# A nanobody against a bacterial P-II nitrogen regulator

A glutamate on a helix of this bacterial P-II family nitrogen regulator sits at the heart of the site, with the starting nanobody's tyrosines gathered around it. All structures and binding outcomes here are computed, and none has been checked by experiment.

Target sequence: MKKIEAIVQPFKLDEIKEALRGIGVDGMTVLEARGHGRQKGHKEVYRGQEYQVDLLPKIKLELVVPDSRTDEVVQVLMESARTGRIGDGKIFVYDVAGAIRIRNNDRGESAL

Starting nanobody: EVQLVESGGGLVQPGGSLRLSCAASGYTVSDLRVGWYRQAPGKGREFVAAIYRGGLTLYADSVKGRFTISRDNSKNTVYLQMNSLRAEDTAVYYCAAGEPRSYGYSYWGQGTQVTVSS

Folding the sequences together gives this model.
């Protein structure tokens, strides 16, 4: 089992959700985040004064999939989140030692 | 019980074409998620392409534009048309299937060898 974390631009969330549903992946957790990466801060103007903003809004998607589905999910995330510009985000893939469905104690891949 | 049998592999020169077949039995192929995976010697298994219940298709970047996955429901068979083949496409190709309510691929074929060499 793999946990996939995708840090993506917020405006891509709906496209990503639709793309994942198209390949039969519905289970995900969405978290609001702020990120500082290789994007440099940008300037904003407020009341005629210029100042720098260092953290940008991001969405973190978390989902756990079987090993055999990991490449498909990564491919869909890459395609649906990509604009080709700096700030498209990153995907992290982690090994998952176990999964347990709270309702009925299903374990491993059957818990997903 | 679902069984998958691959065929159509062989030796081909760079730039050539092959069509792989994955014949399914024991389940209606249009109700399955069907994918192609490949494994070169000494390497891990790599995703190539998939076709889903609704007919949606997905391709790895390395094969996009060269490979086409399709399904013929009357023959209960999924095909992988491979064009513009390259040496790096050399691998054993596996067909895999998952049932609609299953998250993983529960069924795997035995594989068919594709060799691209001059």
């Amino acid at each position: 089992m793999k946990k996939i974390e995708a840090i993506v631009q917020p405006f891509k969330l709906d496209e990503i959700k639709e793309a994942l549903r198209g390949i039969g992946v519905d289970g995900m957790t969405v978290l609001e985040a702020r990120g500082h990466g290789r994007q440099k801060g940008h300037k904003e103007v407020y009341r005629g004064q210029e100042y720098q903003v260092d953290l940008l809004p991001k969405i973190k998607l978390e989902l756990v999939v079987p090993d055999s589905r990991t490449d498909e999910v990564v491919q869909v995330l890459m395609e649906s989140a990509r604009t080709g510009r700096i700030g498209d985000g990153k995907i992290f893939v982690y090994d998952v030692a176990g999964a347990i469905r709270i309702r009925n104690n299903d374990r491993g891949e059957s818990a997903l | 019980e679902v069984q998958l049998v691959e065929s159509g592999g062989g030796l081909v020169q760079p730039g050539g074409s092959l069509r792989l077949s994955c014949a399914a039995s024991g389940y209606t192929v249009s109700d399955l998620r069907v994918g192609w995976y490949r494994q070169a010697p000494g390497k891990g298994r790599e995703f190539v392409a998939a076709i889903y219940r609704g007919g949606l298709t997905l391709y790895a970047d390395s094969v996009k534009g060269r490979f086409t996955i399709s399904r013929d429901n009357s023959k209960n068979t999924v095909y992988l048309q491979m064009n513009s083949l390259r040496a790096e496409d050399t691998a054993v190709y596996y067909c895999a299937a998952g049932e609609p309510r299953s998250y993983g691929y529960s069924y795997w074929g035995q594989g068919t060898q594709v060799t691209v060499s001059s």

Numbering runs sequentially along each chain, not by an antibody scheme. The glutamate is the target's Glu72, which accepts hydrogen bonds from the binder's Tyr37, Tyr52 and Tyr105. Its helix also presents Ser68, Arg69, Gln75, Val76 and Glu79. Nearby lie a second target helix, carrying Ala19, Gly22 and Ile23, and a nonpolar patch of Val25, Val65, Pro66 and Leu112.

Each step mutates the binder and is compared with the baseline, the best design so far.

## Step 1: Arg33→Tyr and Tyr103→Phe

Predicted affinity after Arg33→Tyr and Tyr103→Phe stands far below the baseline's. Arg33, in CDR1, rests against the target's Arg69 despite their like charges. Tyr103, in CDR3, covers the nonpolar patch and hydrogen-bonds to Arg69 through its backbone. The variant has no reliable docked structure, so neither the lost charge nor the lost hydroxyl can be singled out.

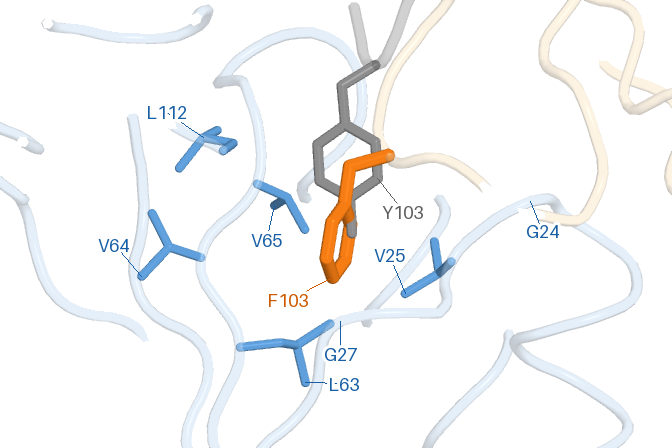
Tyr103→Phe near target Val25, Val65 and Leu112, with the old side chain gray, the new one orange and target residues blue. The close-ups each come from a single predicted structure, whose polar contacts are dashed; the text counts only contacts that most of the models share.

## Step 2: Tyr52→Lys and Leu58→Ile

Tyr52→Lys with Leu58→Ile is expected to weaken binding sharply. Both sit in CDR2: Tyr52 lies against target Ile23 while bonding to Glu72, and Leu58 covers target Glu72, Gln75 and Val76. Lysine could in principle pair with the glutamate, but no dependable complex emerges.

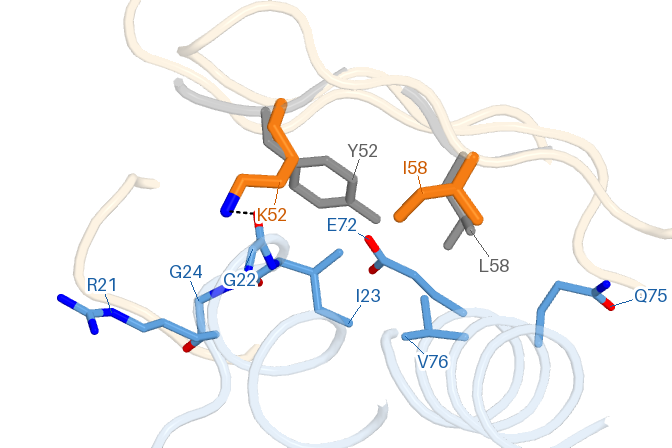
Tyr52→Lys and Leu58→Ile with target Ile23, Glu72, Gln75 and Val76.

## Step 3: Arg33→Lys and Gly104→Gln

In this binder, Arg33→Lys and Gly104→Gln severely impair modelled binding, leaving the placement uncertain. Lysine keeps the charge at 33 but lacks the flat guanidinium group. Gly104, in CDR3, only grazes target Pro66, Ser68 and Arg69, though a side chain there might crowd them or restrict the loop.

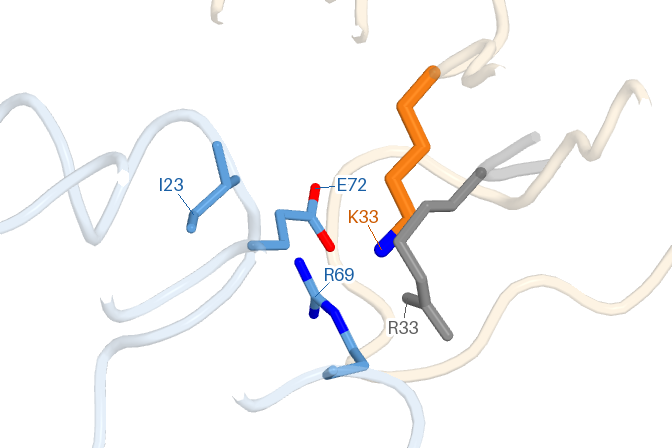
Arg33→Lys beside target Ile23, Arg69 and Glu72.

## Step 4: Tyr52→Arg and Tyr103→Phe

With Tyr52→Arg and Tyr103→Phe, computed affinity falls well short of the baseline's. Arginine replaces the ring between target Ile23 and Glu72, while phenylalanine drops the hydroxyl at the nonpolar patch. Without a trustworthy structure, their effects cannot be separated.

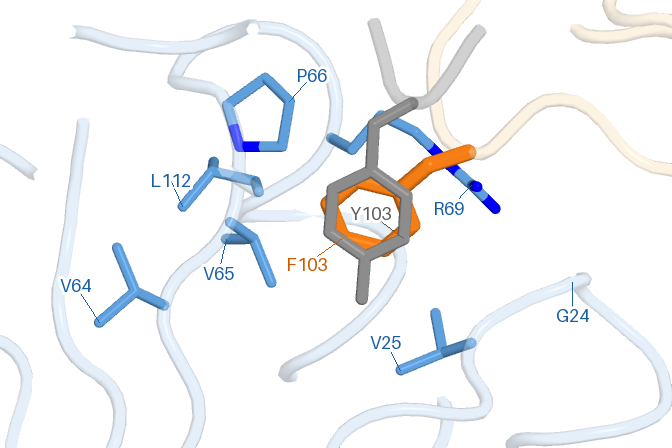
Tyr103→Phe among target Val25, Val65, Pro66 and Leu112.

## Step 5: Leu56→Arg and Tyr59→Leu

Leu56→Arg with Tyr59→Leu is expected to improve binding, and the pair enters the baseline. In CDR2, Leu56 touches only target Gly22, whereas arginine lies along Ile23 and hydrogen-bonds to the backbone of Ala19. Carbonyls near the end of a helix are natural partners for a long, positive side chain. Leu59 keeps the backbone hydrogen bond that Tyr59 makes to target Gln75.

The gain belongs to the pair, and it comes despite the loss of hydrogen bonds from the binder's framework: Phe47 to target Asp71, and Asp61 to target Gln75.

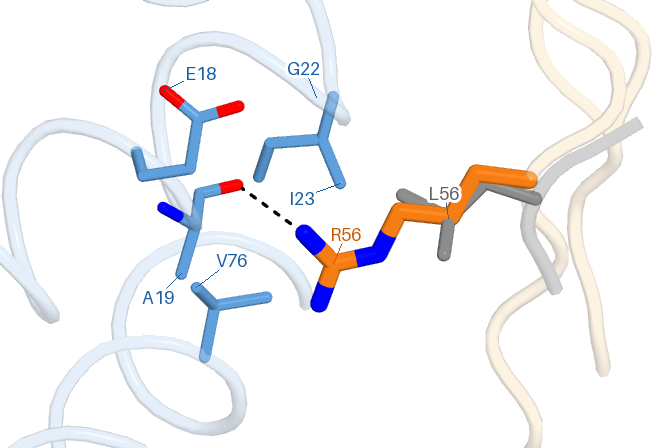
Leu56→Arg beside target Ala19, Gly22 and Ile23.

## Step 6: Tyr52→Phe and Tyr103→Gln

Introduced together, Tyr52→Phe and Tyr103→Gln impair predicted binding. Phe52 still lies against target Ile23 and Glu72 but cannot hydrogen-bond to the glutamate. In this baseline, Tyr103 bonds to the backbone of target Gly27. Gln103 loses that bond while keeping its contacts with Pro66, Leu112 and Arg69. Either loss could contribute.

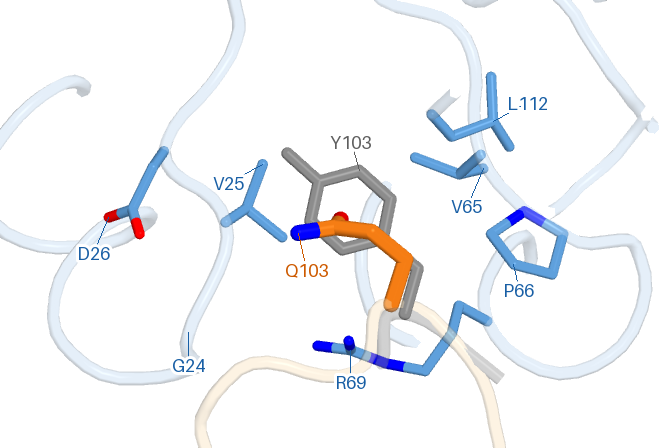
Tyr103→Gln with target Val65, Pro66, Arg69 and Leu112.

## Step 7: Leu58→Pro and Tyr103→Phe

Modelled affinity after Leu58→Pro and Tyr103→Phe is far lower than the baseline's, with no convincing docking. Proline removes the leucine lying across target Glu72, Gln75 and Val76, and may distort the binder's backbone. Phenylalanine cannot make the hydroxyl's bond to target Gly27.

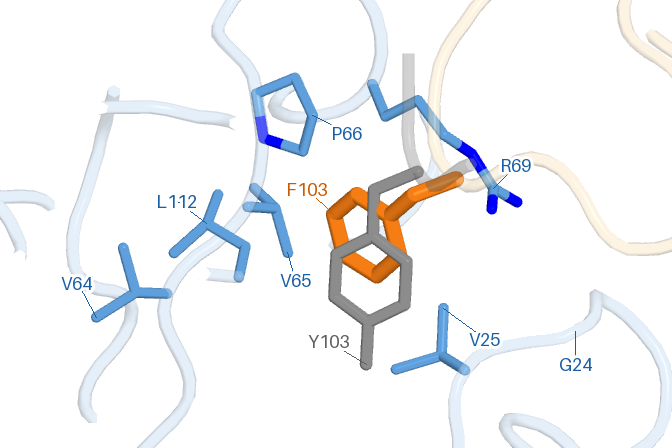
Tyr103→Phe near target Val25, Pro66, Arg69 and Leu112.

## Step 8: Arg33→Glu and Tyr103→Gln

Arg33→Glu with Tyr103→Gln is expected to weaken binding greatly. Reversing the charge opposite target Arg69 looks attractive on paper, yet the complex cannot be modelled with confidence. Gln103 permits a docked structure in step 6, which casts suspicion on Glu33 without isolating it.

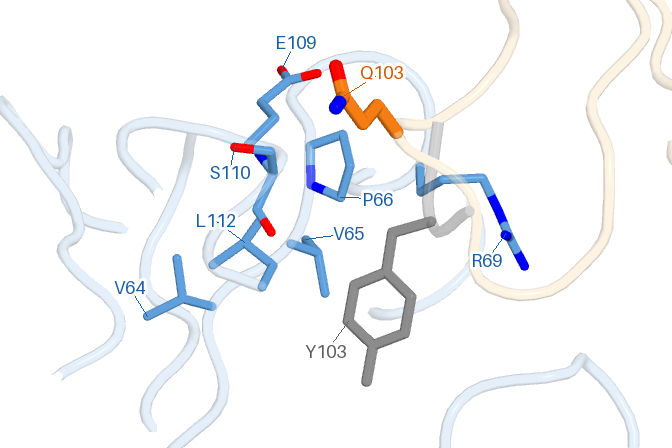
Tyr103→Gln beside target Val65, Pro66 and Leu112.

## Step 9: Tyr52→Asn

On its own, Tyr52→Asn badly impairs computed binding, and no credible arrangement remains. Asparagine can donate a hydrogen bond, but is probably too short to cover target Ile23 and reach Glu72 as tyrosine does.

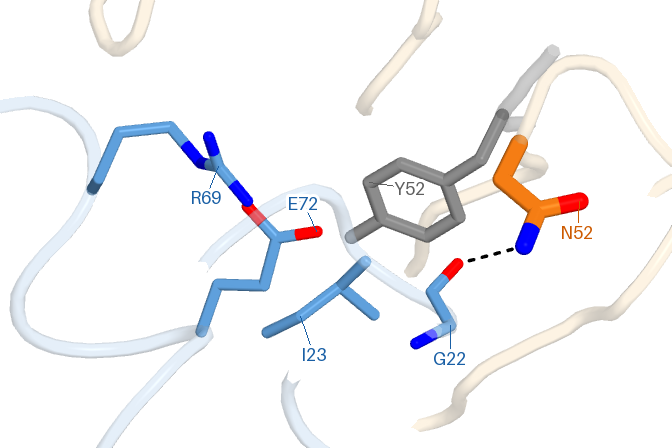
Tyr52→Asn near target Ile23 and Glu72.

## Step 10: Tyr52→Ala and Tyr103→Glu

Predicted affinity after Tyr52→Ala and Tyr103→Glu sits far beneath the baseline's. Alanine strips away the ring and hydroxyl facing target Ile23 and Glu72, and glutamate brings a charge to the nonpolar patch. Both are plausible costs, but the structure is too uncertain to apportion them.

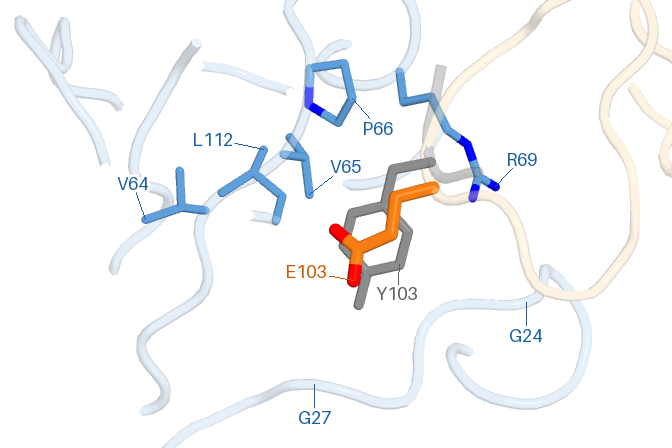
Tyr103→Glu among target Gly27, Val65, Pro66 and Leu112.

## Step 11: Tyr103→Leu

Tyr103→Leu is expected to strengthen binding and joins the baseline. Leucine gives up the bond to target Gly27 but gains contact with Val25 and Val65. It still touches Pro66 and Leu112 and keeps the backbone bond to Arg69. A close nonpolar fit appears to be worth more here than the hydroxyl.

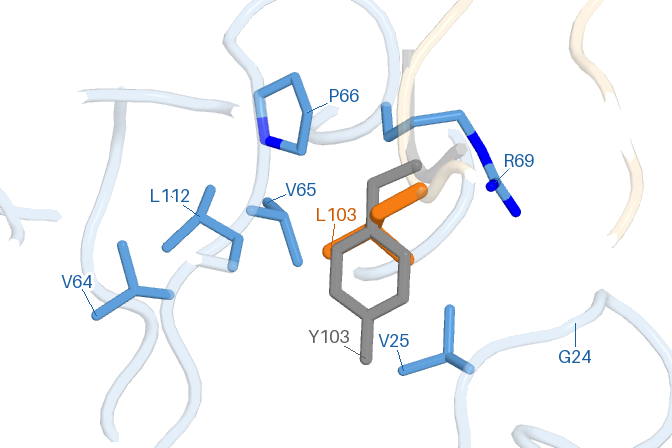
Tyr103→Leu with target Val25, Val65, Pro66 and Leu112.

## Step 12: Arg33→Tyr

Placed in this binder alone, Arg33→Tyr strongly impairs predicted binding. Tyrosine stays against target Arg69, adds a hydrogen bond to it and removes the like-charge pairing. These contacts look better, so they do not explain the result. This mutation could also account for the loss in step 1, leaving Phe103 unjudged.

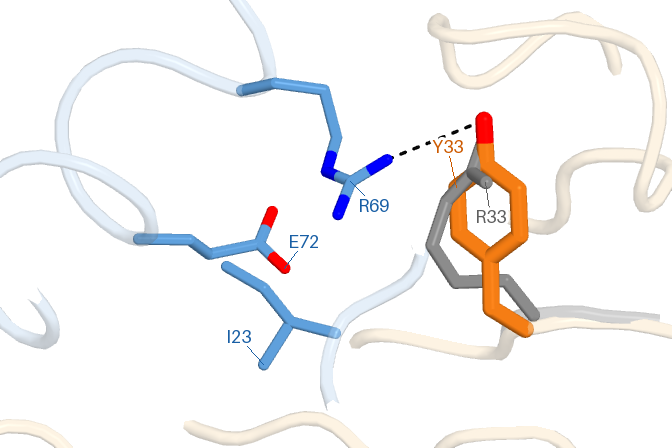
Arg33→Tyr beside target Arg69 and Glu72.

## Step 13: Arg33→Leu and Tyr52→Val

Computed affinity after Arg33→Leu and Tyr52→Val is much lower than the baseline's, and the binder finds no well-defined position. Shorter nonpolar side chains replace the arginine against target Arg69 and the tyrosine bonded to Glu72. Valine has no side-chain donor to offer that carboxylate.

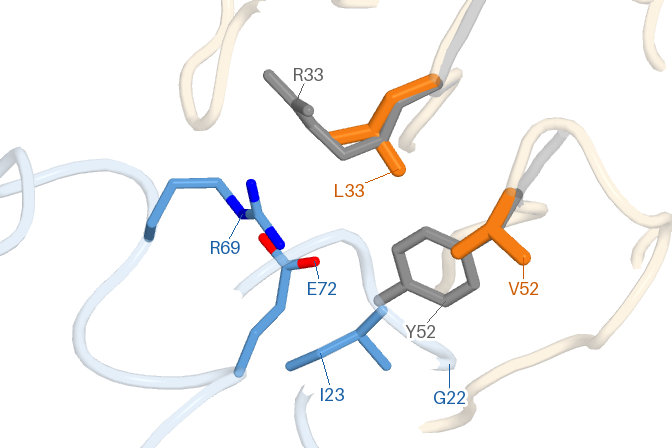
Arg33→Leu and Tyr52→Val, laid onto the earlier design's pose, with target Ile23, Arg69 and Glu72.

## Step 14: Leu59→Ser

Leu59→Ser is expected to leave binding about as it is, so Leu59 stays. Both residues bond to target Gln75 through the binder's backbone, which probably explains why such different side chains fare alike.

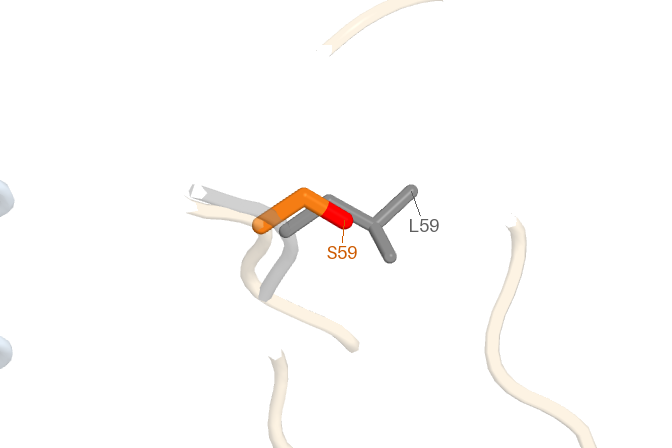
Leu59→Ser, with no target residue close enough to be drawn.

## Step 15: Arg33→Gln and Arg56→Ile

Together, Arg33→Gln and Arg56→Ile impair modelled binding. Gln33 hydrogen-bonds to target Arg69 but no longer packs against it. Arg56 spans target Gly22 and Ile23 and bonds to Ala19, whereas Ile56 retains only the Gly22 contact. Either change may be responsible.

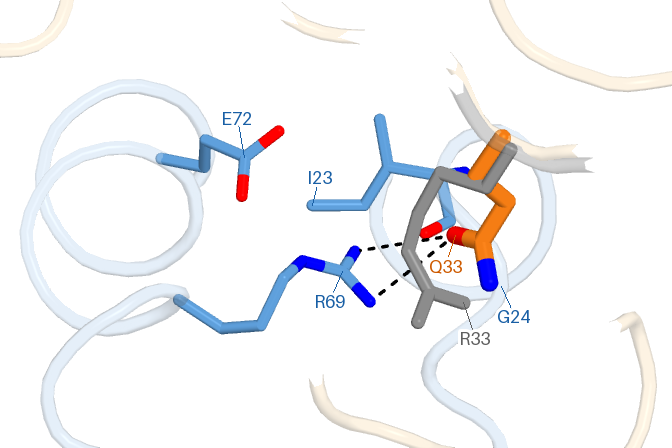
Arg33→Gln near target Ile23, Arg69 and Glu72.

## Step 16: Arg33→Thr and Arg56→Tyr

Predicted affinity after Arg33→Thr and Arg56→Tyr stands below the baseline's. The binder docks differently, with Thr33 away from target Arg69 and only brushing Asp71, Glu72 and Gln75. Tyr56 lies over target Ala19, Gly22 and Ile23 without the hydrogen bond. The shift makes it hard to blame any one contact.

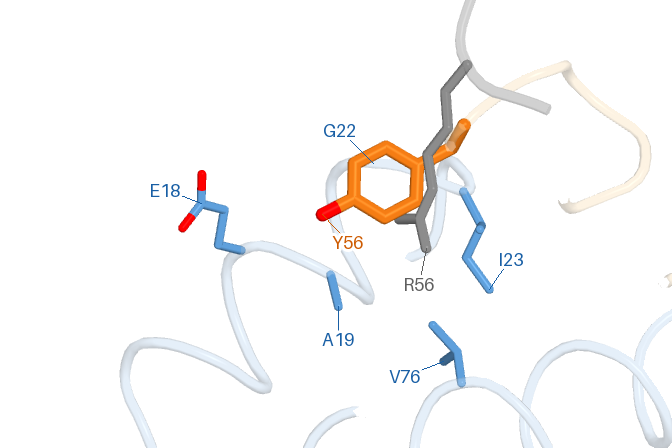
Arg56→Tyr with target Ala19, Gly22 and Ile23.

## Step 17: Tyr52→Lys

Tyr52→Lys alone is expected to weaken binding drastically, and yields no reliable complex. A positive charge near target Glu72 seems unable to replace a rigid ring that covers Ile23 and positions a hydroxyl. This mutation could explain step 2 without any harm from Ile58.

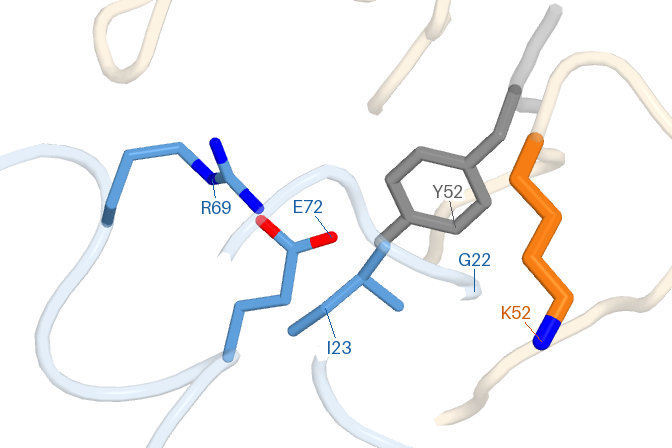
Tyr52→Lys beside target Ile23, Arg69 and Glu72.

## Step 18: Arg56→Lys and Leu59→Val

In this binder, Arg56→Lys and Leu59→Val improve predicted binding, and both are kept. Lys56, like arginine, bonds to the backbone of target Ala19 and rests on Gly22 and Ile23. Val59 preserves the backbone bond to target Gln75. The unchanged contacts do not reveal why the pair helps or which mutation matters.

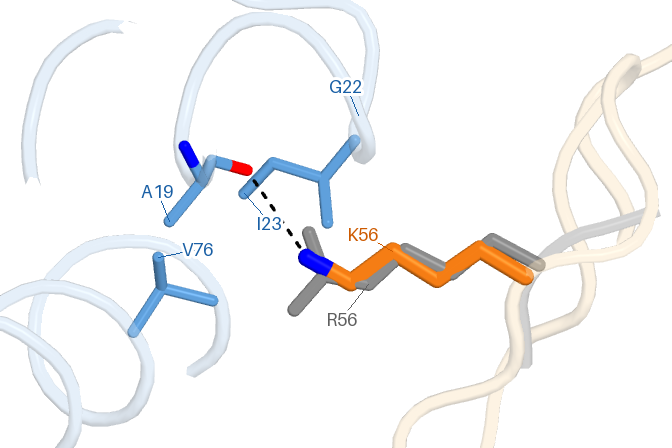
Arg56→Lys near target Ala19, Gly22 and Ile23.

## The resulting design

The best design overall comes from step 18 and differs from the start by Leu56→Lys, Tyr59→Val and Tyr103→Leu. Its predicted binding is far better than the starting nanobody's, and its interface is modelled with confidence.

Final nanobody: EVQLVESGGGLVQPGGSLRLSCAASGYTVSDLRVGWYRQAPGKGREFVAAIYRGGKTLVADSVKGRFTISRDNSKNTVYLQMNSLRAEDTAVYYCAAGEPRSLGYSYWGQGTQVTVSS

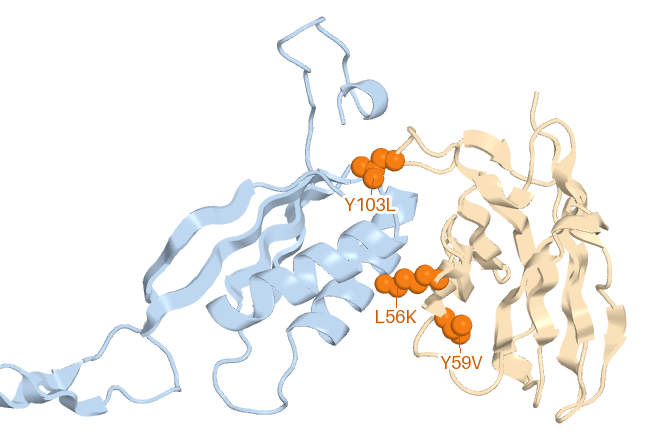
The whole final complex, with the target pale blue, the binder pale orange and side chains that differ from the start as orange spheres.

## What this target wants from a binder

The predictions favor keeping binder Tyr52, whose ring covers target Ile23 and whose hydroxyl meets Glu72. Binder Tyr37 and Tyr105 also bond to that glutamate, and binder Lys64 forms a salt bridge with target Glu79, though these three are never varied. Leu58 lies across the same helix and is worth keeping, although its replacements are never tested alone.

At binder position 103, they favor leucine against target Val65, Pro66 and Leu112. At 56, they lean toward a long, positive side chain that reaches the backbone of target Ala19, with evidence only from paired mutations. Position 59 works through its backbone and accepts varied side chains, with valine in the best design.

The predictions argue against replacing Tyr52 with a short or positively charged residue, and more tentatively against glutamine or glutamate at 103 and a side chain at Gly104. They also favor leaving Arg33 in place. It faces target Arg69 with the same charge, yet every variant that replaces it is predicted to bind less well.